A protein surface that mixes aromatic rings with charged side chains sets a binder two tasks at once: it must cover the nonpolar faces, and it must offer partners to the polar groups from which it strips water. The site considered here, on a polymerase nucleotidyl transferase domain-containing protein from Lachnospiraceae, is such a surface, built mostly of helices and loops. The binder is an antibody Fv. All structures and outcomes described here are computed predictions, and none comes from an experiment.

The target sequence is: MNEIVLNDEIIEKVKKETTEMVKAVMGKDLVKVVLYGSCARGNYTQDSDIDIALITDCDRLEVKKYNSRIAEISMKLAMKYFSIVNFVCLPYAEFNQKKSWYSYFRNIDSEGEVLYG

The starting Fv is: VH: QVQLQQSGPRLVRPSQTLSLTCAISGDSVSNTDVAWSWIRQSPSRGLEWLGRTYYNDRWKNDYAVSVKSRITVNPDTSRNQFTLQLNSVTPEDTALYYCARTDTNSPHPGSEFDYWGQGTLVTVSS VL: QSALTQPASVSGSPGQSITISCTGTSSIPENSYDYSWYQQHPDKAPKVLLYEVSQRASGVSSRFSGSKSGNTASLTISGLQAEDQADYHCSSLDNSDKSVFGGGTKLTVL

The predicted pose of the binder on its target:
């Protein structure tokens, strides 16, 4: 019996379901959803995490109001697909200003796949 | 472990160019996940960031407005170091100069300087 | 005329708590979380204590904590000890992502 492991089909399902769920939770505060990291580069392994950036119109304090609901989304995806989905929430203005020199934001911008926005 | 070791002259005459070097061990000057800065400290001005260099497809720089017309920060990949050149110095440029590193590969957008050189006191006097 | 304003000095007794403020001018984005704090003992380079307002650097005691309200970041040192006597600097990024420092605060432990 084959164990469920990370693959292209799972990544596509997670991309679609994540996008639907985070839009429902964050509404107008959500500006963009970006898949990044090894899954976006196409060099993931069976043990890789799925990394998703939520670009928001909230500052870093305001966005914390979504923490419990985002954690619920991550848990639902982990139970369904046996994959760790990591979310990071980034203010839109900060992301655009820092991506020129701050490598974390630059990597999201340059290698990321936009799922929404 | 990252270490930053500074070198350069400690006395510079007015109107000349101040030149300092920061040698890096435990990291690469061409590391795309960091930025390299020069900072100075004086009794009258405190700590003052001067500029940074970083690699993003090519070498790029950001400089403080107060020194932008006079400063150059250059990497030297063959020696694994970076340099400060400050032209047309005056006695107001007398300060303790530091090189420093920023880790830019973090989801927490820190602009903090995690490693510092030992400091070089440069006196500008005739 | 720093873009970040700190008190020149603060003092406290061993075991007490003190707070050092760092207030940004209009050149510092109001919603910025790029505040860092450094400790500097005499004749030493600054050493990072906190970044992103409240995140402690590796090896930094939980006695050091940070917060922000509006354009004012705060460093709190609880359970003051003699070795906490030092200069404390805050830093941030201005509207053009250039680093700026406050004027520094001398902490005296009495």
């Amino acid at each position: 019996m084959n164990e469920i492991v990370l693959n292209d089909e799972i990544i596509e399902k997670v991309k679609k379901e994540t996008t639907e769920m985070v839009k429902a939770v964050m509404g107008k505060d959500l500006v963009k959803v970006v898949l990044y990291g090894s899954c976006a580069r196409g060099n993931y392994t069976q043990d890789s995490d799925i990394d998703i950036a939520l670009i928001t119109d909230c500052d870093r304090l305001e966005v914390k109001k979504y923490n419990s609901r985002i954690a619920e989304i991550s848990m639902k995806l982990a139970m369904k697909y046996f994959s760790i989905v990591n979310f990071v929430c980034l203010p839109y203005a900060e992301f655009n200003q820092k991506k020129s020199w701050y490598s974390y934001f630059r990597n999201i911008d340059s290698e990321g796949e936009v799922l929404y926005g | 472990q990252v270490q930053l070791q500074q070198s350069g002259p400690r006395l510079v005459r007015p109107s000349q160019t101040l030149s300092l070097t920061c040698a890096i061990s435990g990291d690469s000057v061409s590391n795309t996940d960091v930025a390299w800065s020069w900072i100075r400290q004086s009794p009258s001005r405190g700590l003052e960031w001067l500029g940074r260099t970083y690699y993003n497809d090519r070498w790029k720089n950001d400089y403080a407005v107060s020194v932008k017309s006079r400063i150059t920060v250059n990497p030297d990949t063959s020696r694994n170091q970076f340099t400060l050149q400050l032209n047309s110095v005056t006695p107001e440029d007398t300060a303790l100069y530091y090189c420093a590193r920023t880790d830019t590969n973090s989801p927490h957008p820190g602009s903090e300087f995690d490693y510092w050189g030992q400091g070089t006191l440069v006196t500008v006097s005739s | 005329q720093s873009a970040l304003t700190q008190p020149a000095s603060v003092s406290g007794s061993p075991g007490q708590s003190i707070t050092i403020s760092c207030t940004g001018t209009s050149s510092i984005p109001e919603n910025s979380y790029d505040y860092s704090w450094y400790q500097q003992h005499p004749d030493k380079a600054p050493k990072v204590l906190l970044y992103e307002v409240s995140q402690r650097a590796s090896g930094v005691s939980s006695r050091f904590s940070g917060s922000k309200s509006g354009n004012t970041a705060s460093l709190t040192i609880s359970g003051l000890q003699a070795e906490d006597q030092a200069d404390y600097h805050c830093s941030s990024l201005d509207n053009s992502d250039k680093s700026v420092f406050g004027g520094g605060t001398k902490l005296t432990v009495l």

Numbering is sequential along each chain and follows no antibody scheme. Binder residues are marked heavy or light, and unmarked residues belong to the target.

At the start, target Trp101 lies against heavy Ala35, heavy Arg52, heavy Tyr54, heavy Thr104 and light Asp97. The heavy CDR3 loop hydrogen-bonds to the stretch from Tyr102 to Tyr104, while light Glu52 and light Asp34 form salt bridges with Arg60 and Lys98, respectively. Each step mutates the running best and is judged against it.

The first step introduces heavy P107M/P109D/G110L, which greatly impairs predicted binding. Beforehand, heavy Pro107 rests on Tyr104, heavy Pro109 lies among Arg60, Glu94, Lys98, Tyr102 and Phe105, and the backbone of heavy Gly110 hydrogen-bonds to Tyr102. The variant cannot be placed reliably on the target. Replacing two prolines and a glycine may alter the shape of the loop, but no single mutation can be blamed, and none is kept.

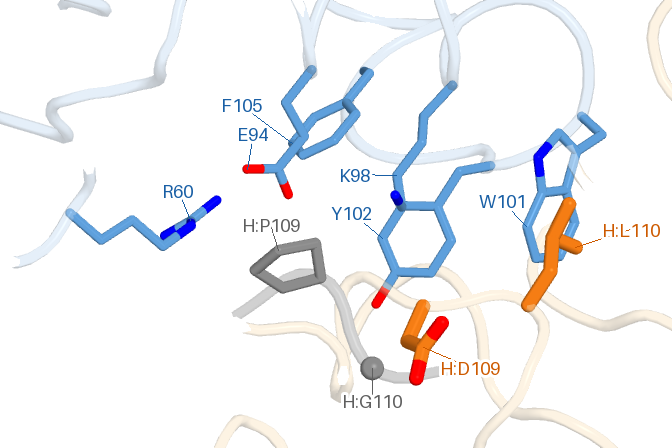
Heavy P109D/G110L is laid onto the earlier pose near Arg60, Glu94, Lys98 and Tyr102, with old side chains in gray, new ones in orange and target residues in blue. Throughout, dashed lines are the polar contacts of just the one model drawn; a bond that most other predictions lack is treated as absent in the text.

All told, the variant with heavy G110R and light Y33P is expected to bind about as well as the running best. Heavy Arg110 retains the hydrogen bond to Tyr102, which is made through its backbone, and light Pro33 leans on Arg60 as the tyrosine did. New polar contacts appear with Arg60, Tyr102 and Arg106, while heavy Ala35 leaves Trp101. These shifts bring no net advantage, and the starting design stays.

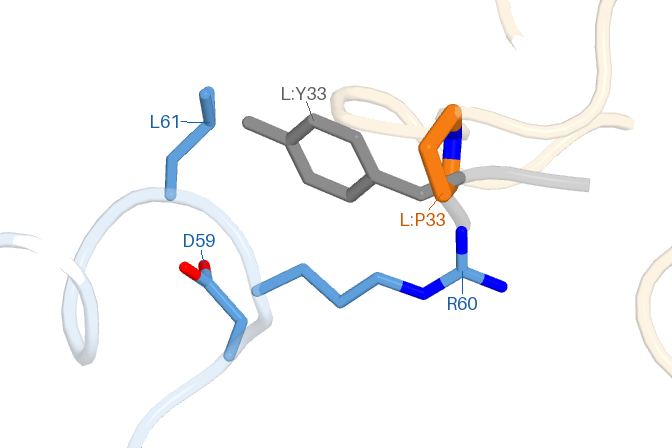
Light Y33P is shown beside target Asp59, Arg60 and Leu61.

For heavy D33K/A35Y with light L93D, the predicted change in binding is a large decrease. In the running best, heavy Asp33 hydrogen-bonds to Ser103, heavy Ala35 touches Trp101, and light Leu93 grazes Lys98 and Trp101. No dependable complex emerges for the variant, which is dropped. The reversed charge, the added bulk and the carboxylate beside an indole ring are all plausible causes.

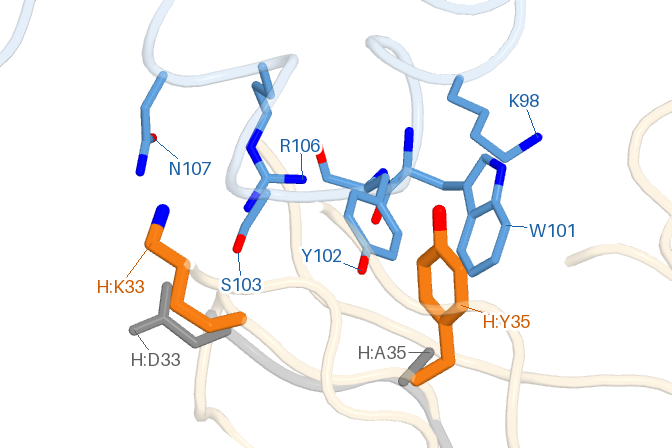
Heavy D33K/A35Y is overlaid on the earlier pose near target Trp101, Ser103 and Arg106.

When introduced alone, light Q55E has essentially no effect on modelled binding. Neither the amide nor the acid at this CDR2 position holds a lasting contact with the target, so the new charge has no evident partner there. The backbone of heavy Pro107 gains a hydrogen bond to Arg60, but the mutation is not carried forward.

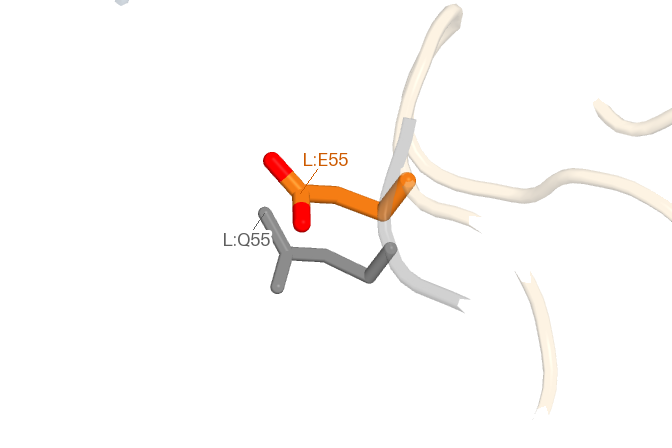
Light Q55E is shown with no target residue near enough to draw.

The heavy P109Y variant is predicted to bind much like the running best. The tyrosine keeps the proline's contacts with Arg60, Glu94, Tyr102 and Phe105, gives up Lys98, and reaches Leu90 and Tyr104. Elsewhere, a backbone hydrogen bond forms from heavy Asp103 to Tyr102, and one from light Asn95 to Gln97 disappears. The position apparently has room for a large ring without profiting from it, and the proline remains.

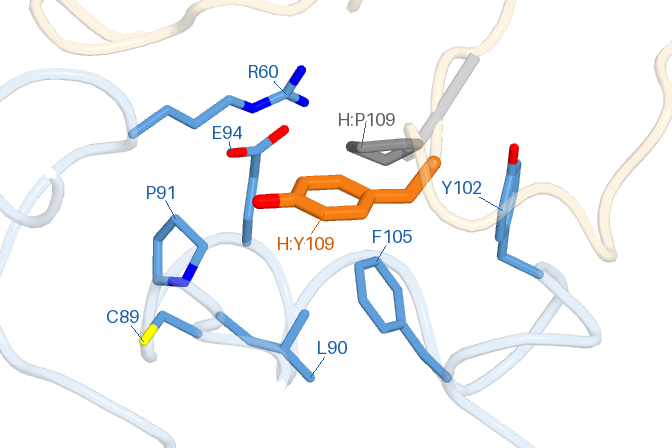
Heavy P109Y is shown among target Arg60, Leu90, Glu94, Tyr102 and Phe105.

Heavy Y55N with light D34Y/D97S brings a steep fall in computed binding. Heavy Tyr55 only brushes Arg106, but the two acids are more engaged. Light Asp34 pairs with Lys98, although it sits near the like charge of Glu94, and light Asp97 hydrogen-bonds to Gln97 and Trp101. Losing these partners may explain the fall, but the variant has no trustworthy pose in which to check, and it is set aside.

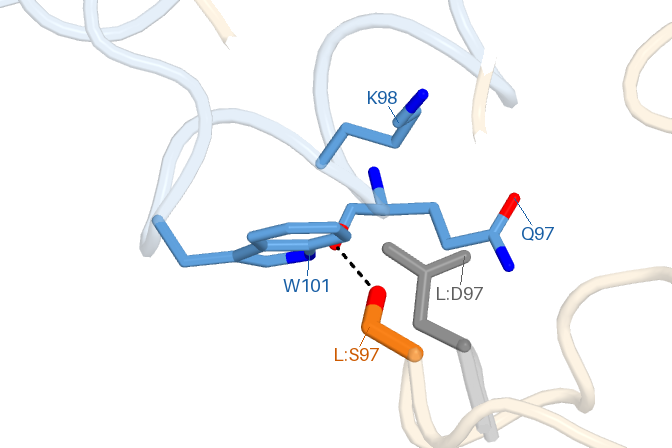
Light D97S is shown with target Gln97, Lys98 and Trp101.

Placed in this binder, heavy T104H severely impairs predicted binding. The threonine fits against Trp101, Tyr102 and Ser103, pairs its backbone with those of Ser103 and Tyr104, and offers its hydroxyl to Ser103. With histidine, no well-defined binding arrangement is found. Backbone pairing demands a close approach, which an imidazole ring probably obstructs, so the threonine is retained.

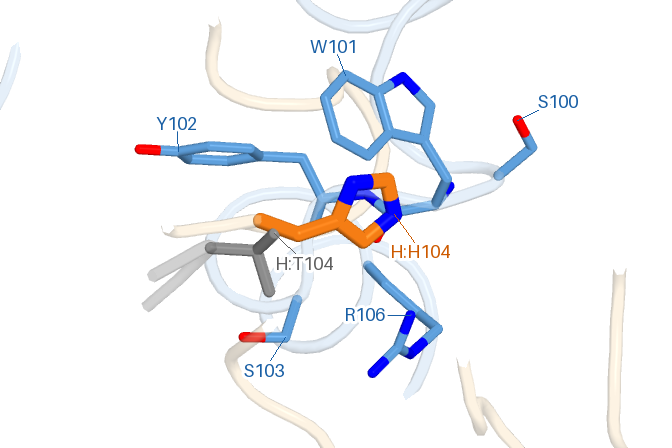
Heavy T104H is laid onto the earlier pose beside target Trp101, Tyr102 and Ser103.

Overall, the heavy T102M variant is predicted to bind more strongly. The threonine makes no persistent contact, whereas the methionine reaches Trp101. Its long, flexible, polarizable side chain suits an indole surface, which is the likely source of the gain. Heavy Ala35 and heavy Thr104 give up their contact with that ring, and the latter loses a hydrogen bond to the Ser103 backbone. Meanwhile, the backbones of heavy Ser106 and heavy Pro107 gain hydrogen bonds to Tyr102 and Arg60, respectively. This variant becomes the running best.

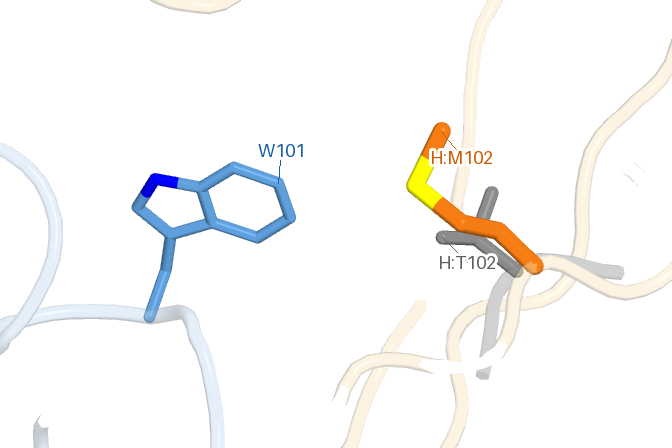
Heavy T102M is shown with target Trp101.

For heavy R52K/S106T, the computed change in binding is an increase. Heavy Lys52 lies against Trp101 as the arginine did. Heavy Thr106 keeps the backbone hydrogen bond to Tyr102 and adds one from its side chain, perhaps because the branching methyl group helps orient the hydroxyl. That bond is the visible difference, although the step does not separate the two mutations. Both are carried forward.

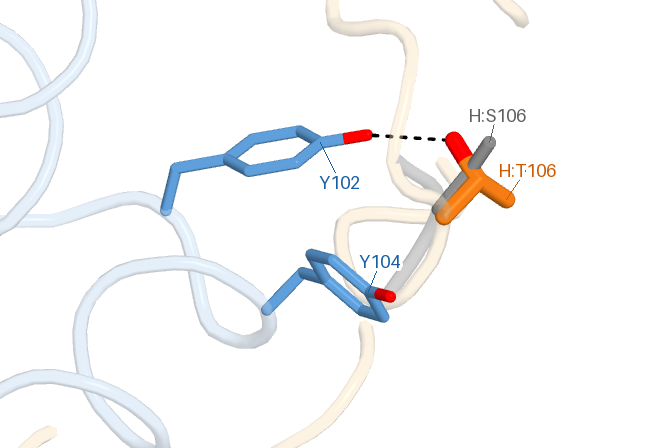
Heavy S106T is shown beside target Tyr102 and Tyr104.

Introducing heavy P107F with light Y33W/L93Q sharply weakens modelled binding. In the running best, heavy Pro107 engages Tyr104 and Arg60, light Tyr33 covers Asp59, Arg60 and Leu61, and light Leu93 now rests on Trp101. The variant finds no reliable position and is discarded. The larger rings may crowd the interface, or the glutamine may serve the indole less well than leucine does.

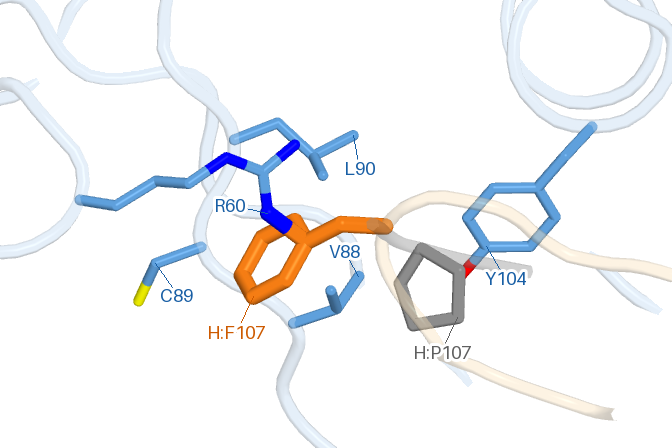
Heavy P107F is shown near target Arg60, Val88, Leu90 and Tyr104.

The light D34S/D97T variant is expected to bind far more weakly. At this stage both aspartates form salt bridges with Lys98, and light Asp97 also hydrogen-bonds to Gln97 and Trp101. Neutral hydroxyls are probably poor substitutes for carboxylates in this network, though the new complex is too uncertain to show what is lost. Both aspartates stay.

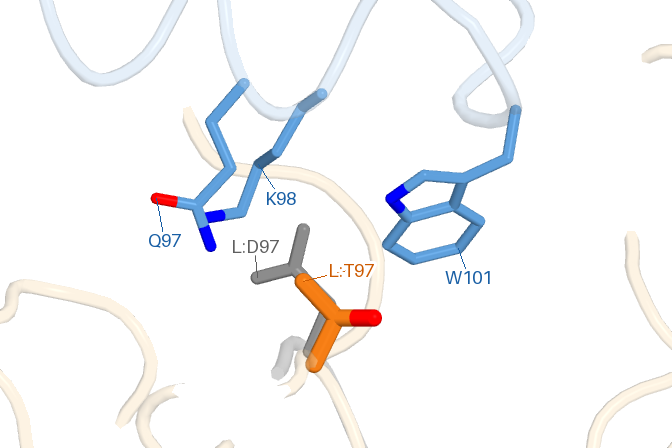
Light D97T is overlaid on the earlier pose with target Gln97, Lys98 and Trp101.

With heavy A35V/Y54F and light Q55E, predicted binding shows no appreciable change. Heavy Val35 just reaches Trp101, heavy Phe54 meets that ring as the tyrosine did, and light Glu55 remains out of contact. Heavy Thr104 recovers its hydrogen bond to the Ser103 backbone, while heavy Lys52 slips off Trp101. The small gains and losses may cancel, and the running best stands.

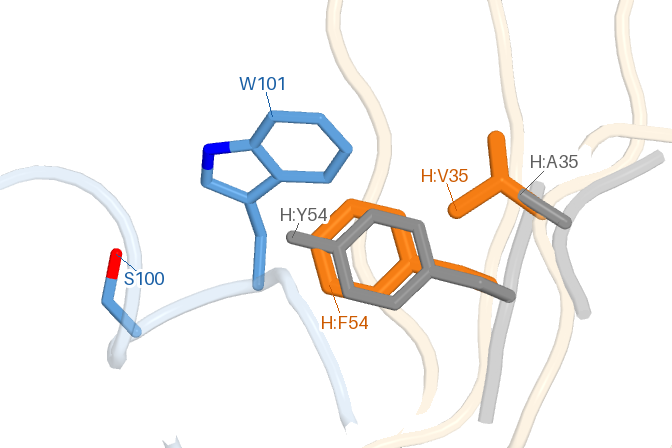
Heavy A35V/Y54F is shown beside target Ser100 and Trp101.

On its own, heavy P107N greatly impairs computed binding. The proline lays its ring on Tyr104 and accepts a backbone hydrogen bond from Arg60, whereas the asparagine variant yields no credible complex and is rejected. Methionine and phenylalanine at this position also appear in much poorer variants, albeit alongside other mutations. Together these results suggest that proline's compact shape and backbone restraint matter more than nonpolar character alone.

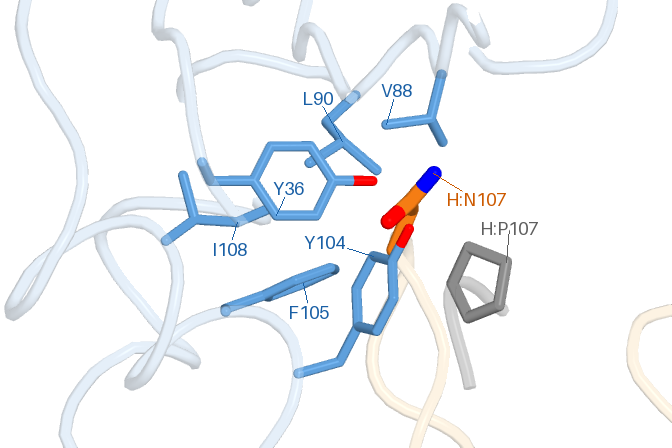
Heavy P107N is laid onto the earlier pose near target Val88, Leu90, Tyr104 and Phe105.

All told, the light D97W variant is predicted to bind much more weakly. The tryptophan still lies against Gln97 and Trp101, but the hydrogen bonds to both vanish, along with the salt bridge to Lys98. Heavy Lys52, heavy Pro107 and light Asn95 lose contacts as well. Bulk apparently cannot replace the aspartate's polar interactions and may disturb the wider fit, so the mutation is not kept.

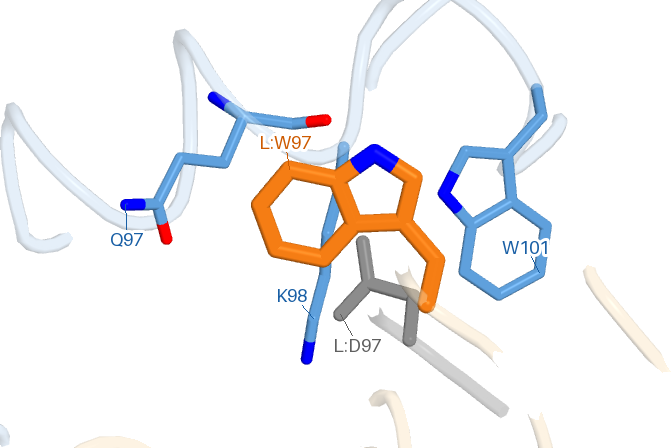
Light D97W is shown with target Gln97, Lys98 and Trp101.

For heavy Y54F alone, the modelled change in binding is negligible. Phenylalanine preserves the contact with Trp101, which suggests that the ring does the work and the hydroxyl is dispensable. The running best keeps its tyrosine.

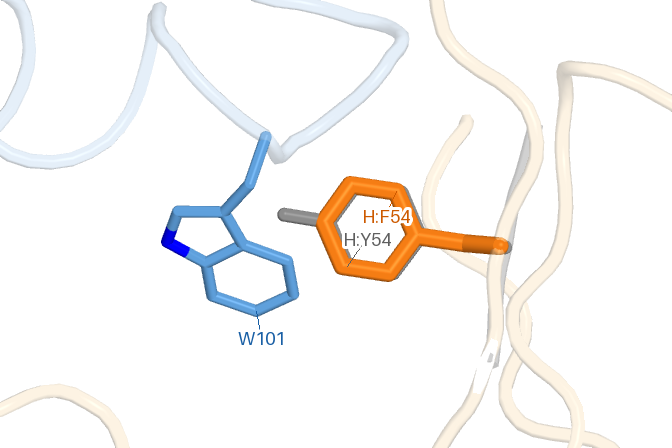
Heavy Y54F is shown next to target Trp101.

When introduced together, heavy A35V/P109E and light S99G improve predicted binding. Heavy Val35 settles against Trp101, which the alanine no longer reaches. Heavy Glu109 trades the proline's contacts with Lys98, Tyr102 and Phe105 for a salt bridge to Arg60, though it also lies against the like-charged Glu94. Light Gly99, like the serine before it, has no lasting target contact. Elsewhere, heavy Thr104 engages Ser103 more fully, light Asp34 is no longer close to Glu94, and light Asp97 releases Lys98. The new salt bridge and the closer fit around the indole are plausible contributors, but neither is isolated, and the same valine appears earlier in a neutral step. All three mutations are kept.

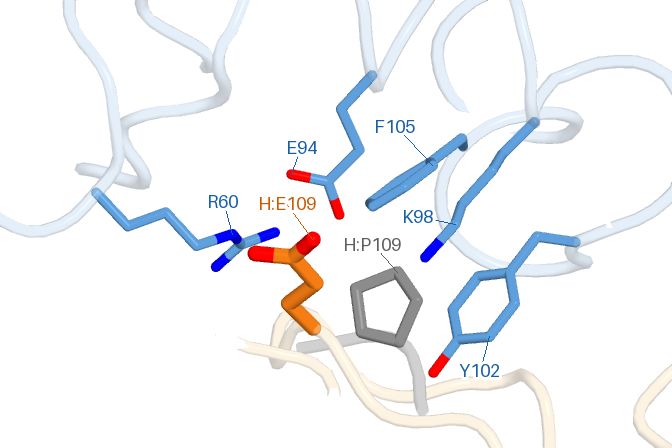
Heavy P109E is shown among target Arg60, Glu94, Lys98, Tyr102 and Phe105.

The best design overall thus carries heavy A35V/R52K/T102M/S106T/P109E and light S99G. It is predicted to bind far better than the starting Fv, and its interface is modelled with confidence.

Its sequence is: VH: QVQLQQSGPRLVRPSQTLSLTCAISGDSVSNTDVVWSWIRQSPSRGLEWLGKTYYNDRWKNDYAVSVKSRITVNPDTSRNQFTLQLNSVTPEDTALYYCARMDTNTPHEGSEFDYWGQGTLVTVSS VL: QSALTQPASVSGSPGQSITISCTGTSSIPENSYDYSWYQQHPDKAPKVLLYEVSQRASGVSSRFSGSKSGNTASLTISGLQAEDQADYHCSSLDNSDKGVFGGGTKLTVL

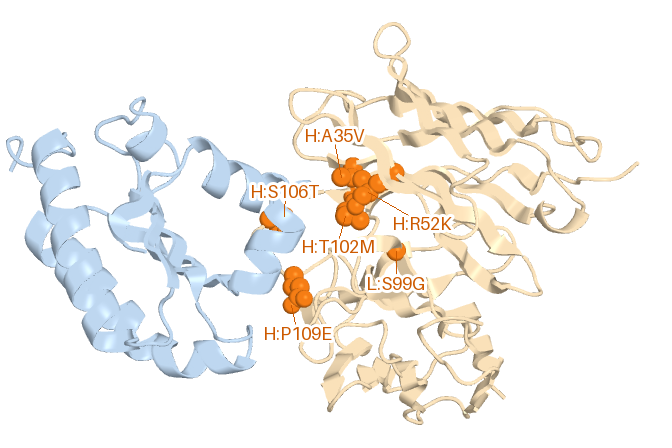
The whole final complex is shown with the target in pale blue, the binder in pale orange and the side chains that differ from the start as orange spheres.

Against this target, the predictions favor a nonpolar enclosure for Trp101: methionine at heavy 102 and an aromatic ring at heavy 54, accompanied in the best design by heavy Val35 and light Leu93. Light Asp97 supplies the polar complement, hydrogen-bonding to Trp101 and Gln97. Along Tyr102 to Tyr104, they favor compact residues that allow the backbones to approach, with threonine at heavy 104 and heavy 106 and proline at heavy 107. Arg60 is met by the carboxylates of light Glu52 and heavy Glu109, although heavy 109 also accommodates proline or tyrosine.

The clearest things to avoid are a bulky ring at heavy 104 or light 97 and the loss of heavy Pro107. Combined mutations also warn against removing both light Asp34 and light Asp97, and against making light 93 polar. Extra nonpolar surface is favored where it reaches an aromatic face from a previously idle position, and disfavored where it displaces a hydrogen-bonding partner.